The target was an ABC transporter ATP-binding protein from Sporocytophaga, or possibly one domain of it. The site considered here combined helical surface with adjoining loops and strands, and held both hydrophobic and charged side chains.

Target sequence: MNIIAENLGKRFDRNWLFRNLNLNFQQNKSYAITGRNGSGKSTLIQILAGLTSPNEGKVKYFSNNTEFSPEHLYQKLTFTAPYQDLIEELTLGEIINFHLTFKKFKNNLSQKDFIQILGLEKSSEKKLTYFSSGMRQRVKLGFAMYTESEILFLDEPTVNLDSAGINWYKTEIIQNIKDRIVIICSNQPYEYDFCHEIIKVEDFHKS

The starting design was a 75-residue minibinder: MKEEFKKLVKEFKKEFKELFKEMRELYKKNKDDKDTDDFIKFNDNIAEMHRKLFKLERKFEKALAKEYKEMRKKQ

The two are predicted to dock like this:
């Protein structure tokens, strides 16, 4: 599995967020996309995820050295972002049942084992309405990391987490790089200091 | 009810299949287009189809939440 960005450029009106961006994202590696707010970090990850088009260049996706069509991209990726919402009227168990209707956990992970990984056993029968923002963030991260996928995108993954939650994230993400491409948008070094490569979007900026 | 859940899942899977079919046809028509403007338009259409998939998933989640609420009222 790899993602190839060829001569990517994205502009807003006449101002380029980035241009002439050439990157090769390889399986079994983690990448940090860094830069100041408004530099194009989230825009770049959305282009790589197929959610936003570039103005110049293209993104290619390969499995076993064979390029695959965009319809397969939805089935091969998982992601989190701060703007995602969970359905708060559901319990954690009910959300998991919905998720498993269309997705699979990695390595045949059971619902019980997934809840234990989140550290939410005592809260699993409560509606998400009663979860803290940190507990909801753990749920989002857990789904992204432990759902079967070849590409994992994380945008500001430790938002709403306390120090214990940040440590949980750092432990879990390291165990979830194998057989994947992991791409993290972040300005917080503790979110990405373990990454194999760091990509600063501003290095590709042209005004 | 269980039957209402089964019906809802069946309807959603049908909508997913139709969306995947549209994406496949769009890709087949335009994957070899070398004109920059046509290629940008193709990428916009592909991105829109991906966003529709995520919106459809969210729509289904909301429908399931409604069914779970009704089940709880009967208990």

All structures described here, and all gains and losses in binding, were computed rather than measured.

The first design introduced F12E in the binder's first helix and L53R in its second. The starting binder had no reliable pose, so neither original residue had assignable contacts. The variant's predicted hold on the target was weaker. Its placement also remained uncertain, leaving no structural explanation.

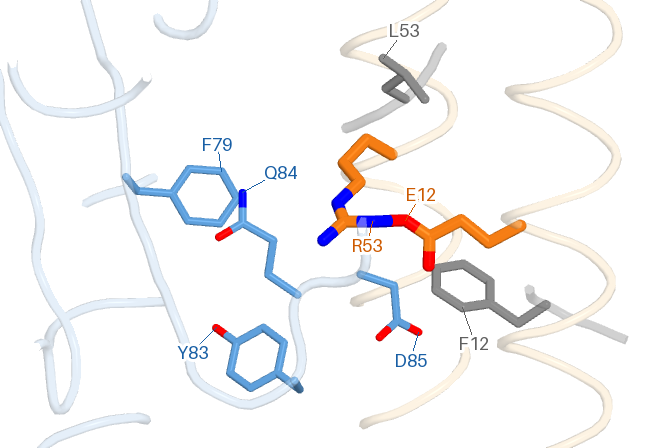
L53R and F12E near target Phe79, Tyr83, Gln84 and Asp85, with the old binder laid onto the new pose, old side chains gray, new ones orange and target residues blue. Only one of the repeated predictions is pictured each time, with dashes for its possible hydrogen bonds; some don't hold up in repeat predictions, and the text doesn't count them.

H50Y and F54E altered two second-helix residues whose partners were likewise unknown. Placed in the starting design, they shifted predicted binding unfavorably. No dependable pose emerged to show why, and both were discarded.

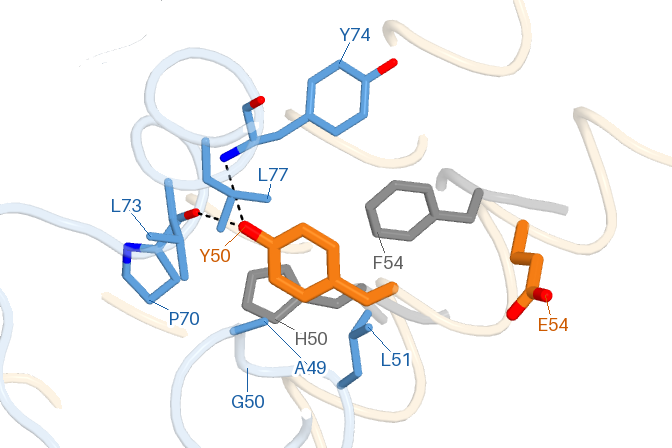
H50Y and F54E with target Gly50, Leu51, Pro70, Leu73 and Tyr74.

N43Q and E61M, also in the second helix, were made on the same unplaced binder. Predicted affinity improved greatly, and this became the working design. In the now defined pose, Gln43 packed against target Pro54 and hydrogen-bonded to the backbone of Gly57 and Val59, while Met61 lay against target Ile87 and Phe98. A longer amide plausibly reached the backbone better, and methionine suited a hydrophobic patch better than glutamate, although their contributions were not separated.

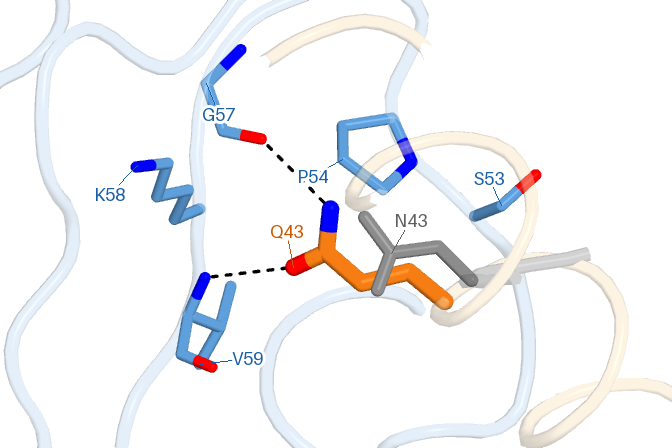
N43Q with target Ser53, Pro54, Gly57, Lys58 and Val59.

The next design combined K28E, F54V and A65V. Binder Lys28 had no persistent partner, Phe54 rested on target Leu51, Tyr74 and Phe79, and Ala65 touched target Leu90. The complex was predicted to form far less readily. Glu28 remained unengaged, Val54 lost the phenylalanine's contacts, and Val65 met target Ile87 and Glu89 instead. Binder Lys69 gained a salt bridge to target Glu89, but binder Arg58 and Phe60 lost contacts. Removing the buried ring was a likely cost, though it was not isolated.

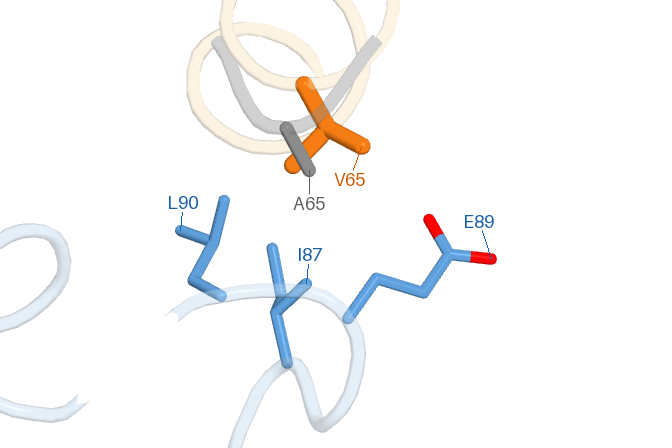
A65V with target Ile87, Glu89 and Leu90.

D33S changed a binder loop residue that grazed target Lys58. It accompanied H50N, where the histidine packed on target Leu73 and hydrogen-bonded to the backbone of Gly50 and Pro70. The modelled hold was stronger, and both mutations were kept. Ser33 still only grazed Lys58, Asn50 retained just the Gly50 bond, and binder Tyr27 gained packing on target Phe68. The smaller amide may have fitted more comfortably, but the contacts did not clearly explain the gain.

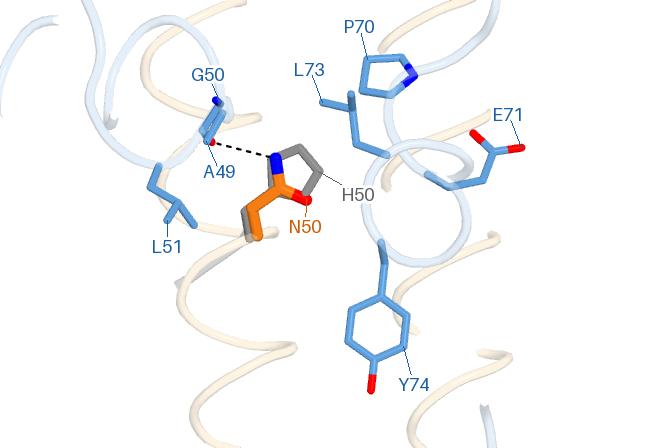
H50N with target Ala49, Gly50, Leu51, Pro70, Leu73 and Tyr74.

R24L replaced a first-helix arginine that packed and formed a salt bridge with target Glu71, while D44E lengthened an aspartate hydrogen-bonded to target Ser53. In the working design, the pair moved predicted binding unfavorably. Both new residues touched the same partners without the polar bonds, and binder Tyr68 left target Leu90. Either lost bond could have contributed.

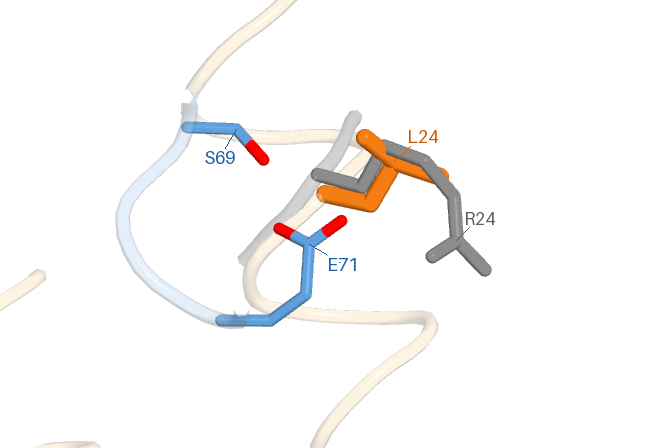
R24L with target Ser69 and Glu71.

F12Y, R24K and K52Q followed. Of the original binder residues, only Arg24 had a steady partner, target Glu71. Computed affinity rose, and all three were carried forward. Tyr12 hydrogen-bonded to target Tyr74 and packed on Phe98 and Phe102, and binder Phe5 and Val9 also reached target Phe98, although binder Phe20, Tyr27 and Phe39 each gave up a contact. Gln52 made no lasting contact, and Lys24 touched Glu71 without a salt bridge, so that bond appeared dispensable. The tyrosine hydroxyl may have anchored the first helix against the aromatic patch, but it was not tested alone.

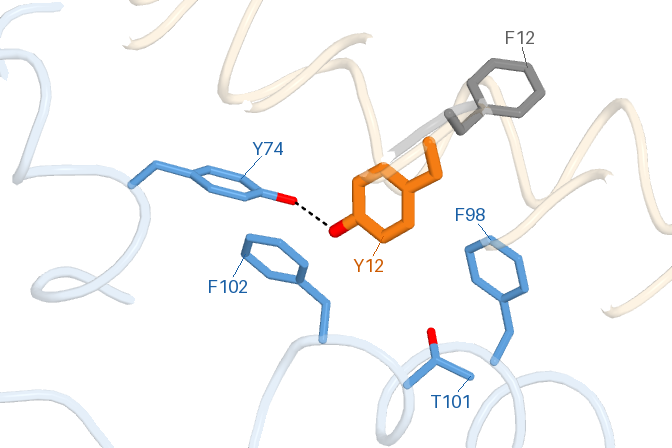
F12Y with target Tyr74, Phe98, Thr101 and Phe102.

F16L and K24N both lay in the first helix, where Phe16 spanned target Tyr74, Gln75 and Phe102 and Lys24 rested on target Glu71. With these mutations, the complex was expected to form less readily. Leu16 reached only Tyr74, Asn24 still touched Glu71, and binder Phe5 and Lys13 lost their contacts with target Thr101. Leucine was probably too small to bridge the same surface, though a cost from Asn24 could not be excluded.

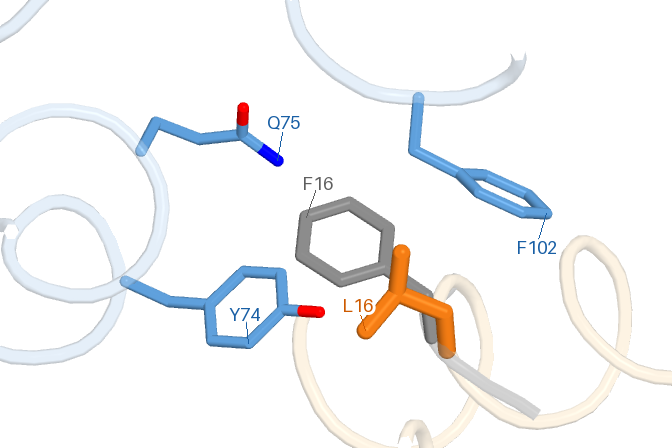
F16L with target Tyr74, Gln75 and Phe102.

I40Q changed a second-helix isoleucine that had no consistent contact with the target. The variant was predicted to hold more strongly and became the working design. Gln40 formed a hydrogen bond to the backbone of target Pro54. Because the mutation stood alone, the gain belonged to it, most likely through an amide supplying a bond that isoleucine could not.

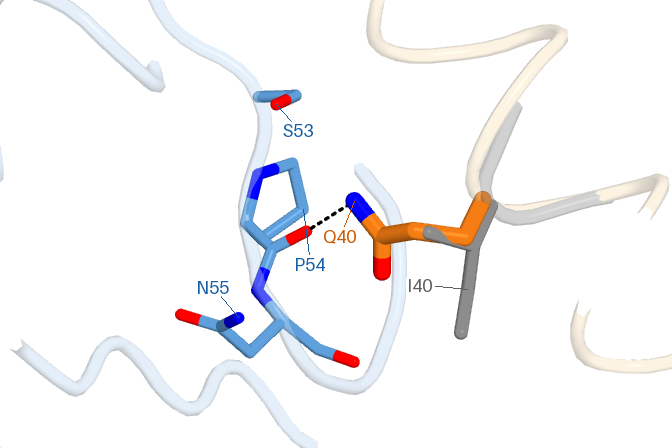
I40Q with target Ser53, Pro54 and Asn55.

K62Q, A65V and K69F clustered late in the second helix. Lys62 packed on target Ile87, Ala65 on target Leu90, and Lys69 had no regular partner. Together they shifted modelled binding sharply for the worse. Gln62 disengaged, while Val65 met target Ile87, Leu90 and Phe98, and Phe69 met Glu89 and Leu90. On the first helix, however, Phe5 lost target Asn97 and Thr101, and Val9 lost target Phe98. Added bulk on one helix may have displaced the other.

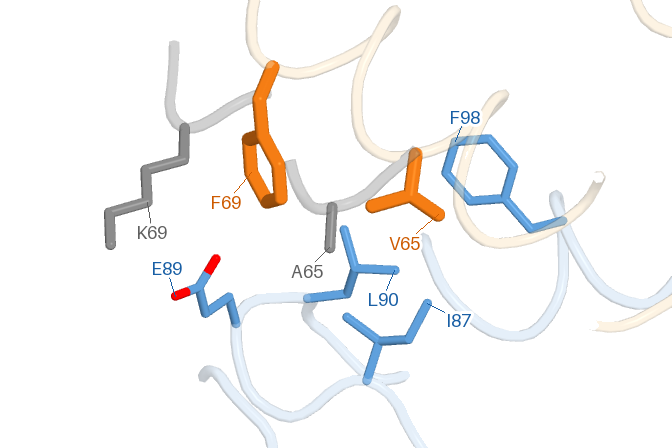
A65V and K69F with target Ile87, Glu89, Leu90 and Phe98.

V9I added a single carbon to a first-helix residue packed on target Phe98 and Thr101. Predicted affinity declined steeply. Ile9 kept Thr101 but exchanged Phe98 for Phe102, and binder Phe5 lost target Asn97, Phe98 and Thr101. New contacts from binder Phe39 and Glu57 did not compensate. The space seemed to fit valine closely, so that even a conservative enlargement unseated the neighboring turn.

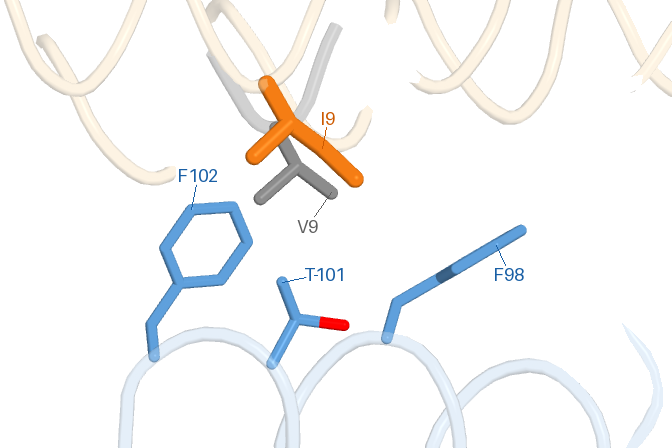
V9I with target Phe98, Thr101 and Phe102.

K62Q and K69F were then tested with Ala65 intact, again replacing the lysine on target Ile87 and the unengaged one. The complex was computed to form much less readily. Gln62 retained Ile87 and Phe69 packed on target Glu89 and Leu90, yet binder Phe5 and Val9 lost the same contacts as in the triple mutant. A large decline therefore did not require A65V. The added ring, or the removal of positive charge near an acidic stretch of the target, could have been responsible.

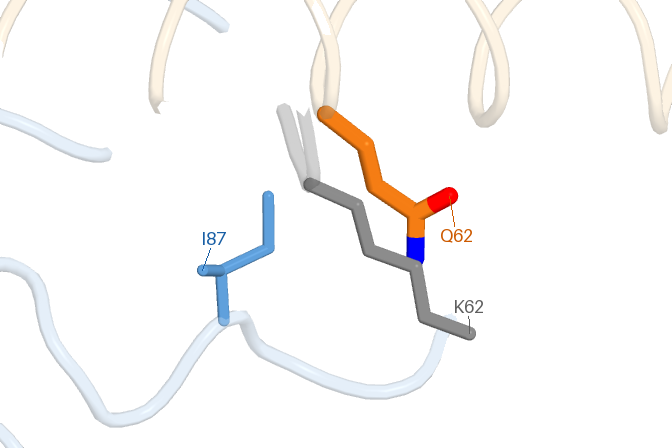
K62Q with target Ile87.

A65V was next made alone, at the alanine touching target Leu90. The binder's predicted hold was weaker. Val65 kept Leu90 and added target Glu89, but binder Phe5 again lost target Asn97 and Thr101, and Val9 lost target Phe98. A branched side chain, also less suited to a helix than alanine, probably disturbed the close approach here.

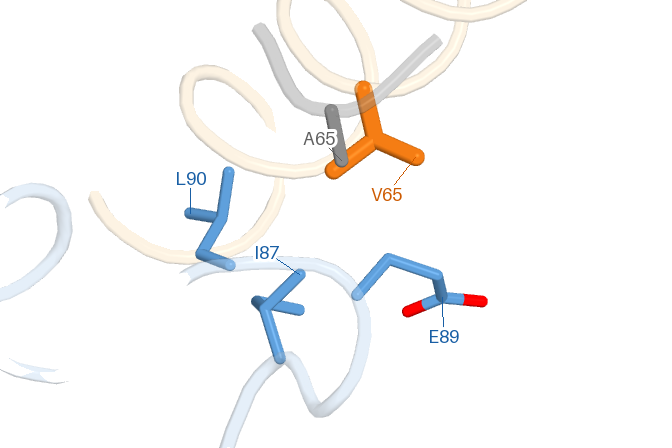
A65V with target Ile87, Glu89 and Leu90.

Another design paired N45T, at a second-helix residue without stable target contacts, with A65V beside target Leu90. This combination shifted computed binding unfavorably. Thr45 remained unengaged and Val65 again touched target Glu89 and Leu90, while binder Val9 and Tyr12 both left target Phe98. The result resembled A65V alone, suggesting that the threonine offered no rescue.

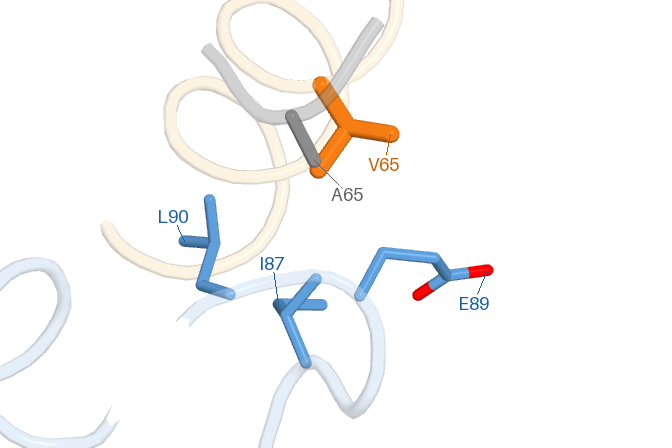
A65V, from the design with N45T, beside target Ile87, Glu89 and Leu90.

F42Y was combined with F54V. Binder Phe42 had no steady partner, whereas Phe54 sat among target Leu51, Leu73, Tyr74, Leu77 and Phe79. Predicted affinity fell below that of the working design. Tyr42 only brushed target Pro70, Val54 scarcely reached Leu51, and binder Phe5 lost its packing. Leaving the hydrophobic pocket unfilled was the likeliest cause.

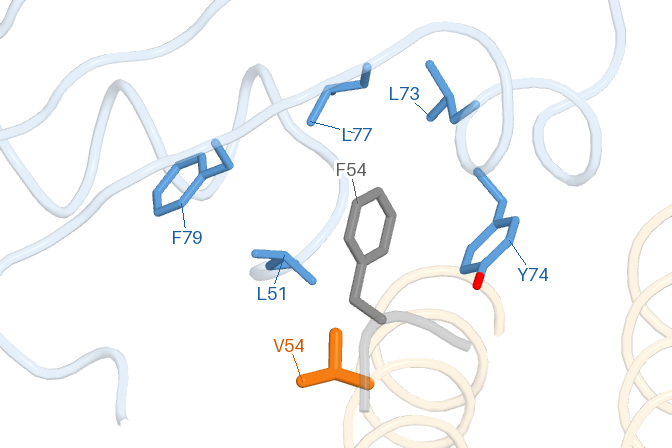
F54V with target Leu51, Leu73, Tyr74, Leu77 and Phe79.

F54V and A65V were also made together, replacing the ring in that pocket and the alanine on target Leu90. The complex was predicted to form far less readily. Val54 only skimmed target Leu51 and Tyr74, Val65 moved to target Ile87, and binder Phe5 and Val9 again lost contacts. The decline exceeded that for A65V alone, consistent with a separate penalty for emptying the pocket.

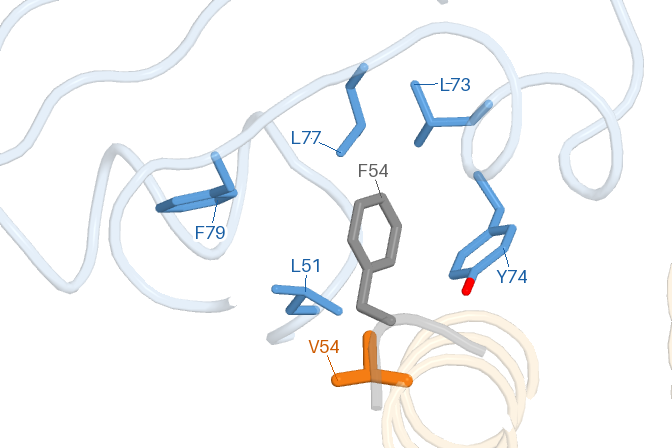
F54V, from the design with A65V, among target Leu51, Leu73, Tyr74, Leu77 and Phe79.

The best design overall carried F12Y, R24K, D33S, I40Q, N43Q, H50N, K52Q and E61M. It had a confidently modelled interface and was predicted to bind far better than the start.

Final sequence: MKEEFKKLVKEYKKEFKELFKEMKELYKKNKDSKDTDDFQKFQDNIAEMNRQLFKLERKFMKALAKEYKEMRKKQ

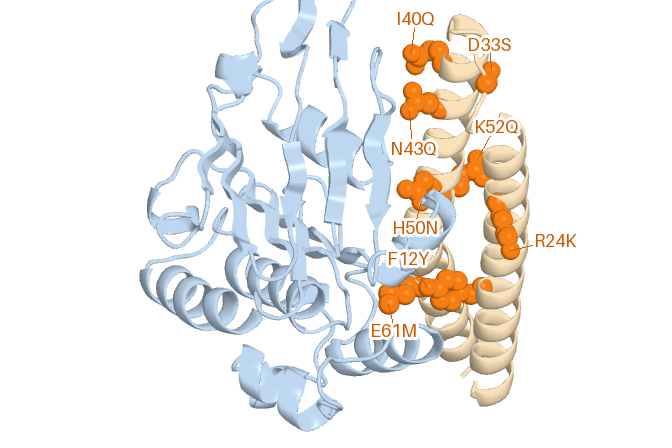
The final complex, with the target pale blue, the binder pale orange and side chains that differ from the start as orange spheres.

The predictions favored a hydrophobic core built from both binder helices. On the second, this meant a large ring at position 54 in the pocket around target Leu51, Tyr74 and Phe79, and a flexible nonpolar residue such as Met61 against target Ile87 and Phe98. On the first, Phe5, Val9, Tyr12 and Phe16 together covered target Tyr74, Phe98, Thr101 and Phe102, with the tyrosine also supplying a hydrogen bond. At the polar edge, the models favored amides at binder positions 40, 43 and 50 that bonded to target backbone, alongside the short Asp44 at target Ser53. Binder Arg58 and Arg72 completed the modelled interface through salt bridges to target Asp85 and Glu94, though neither was varied.

The predictions argued against enlarging binder Val9 or Ala65, shrinking Phe54 or probably Phe16, and making K62Q and K69F together. New local contacts were a poor guide when they came at the expense of the first helix, whose packing around target Phe98 and Thr101 was disturbed in many of the designs predicted to bind more weakly.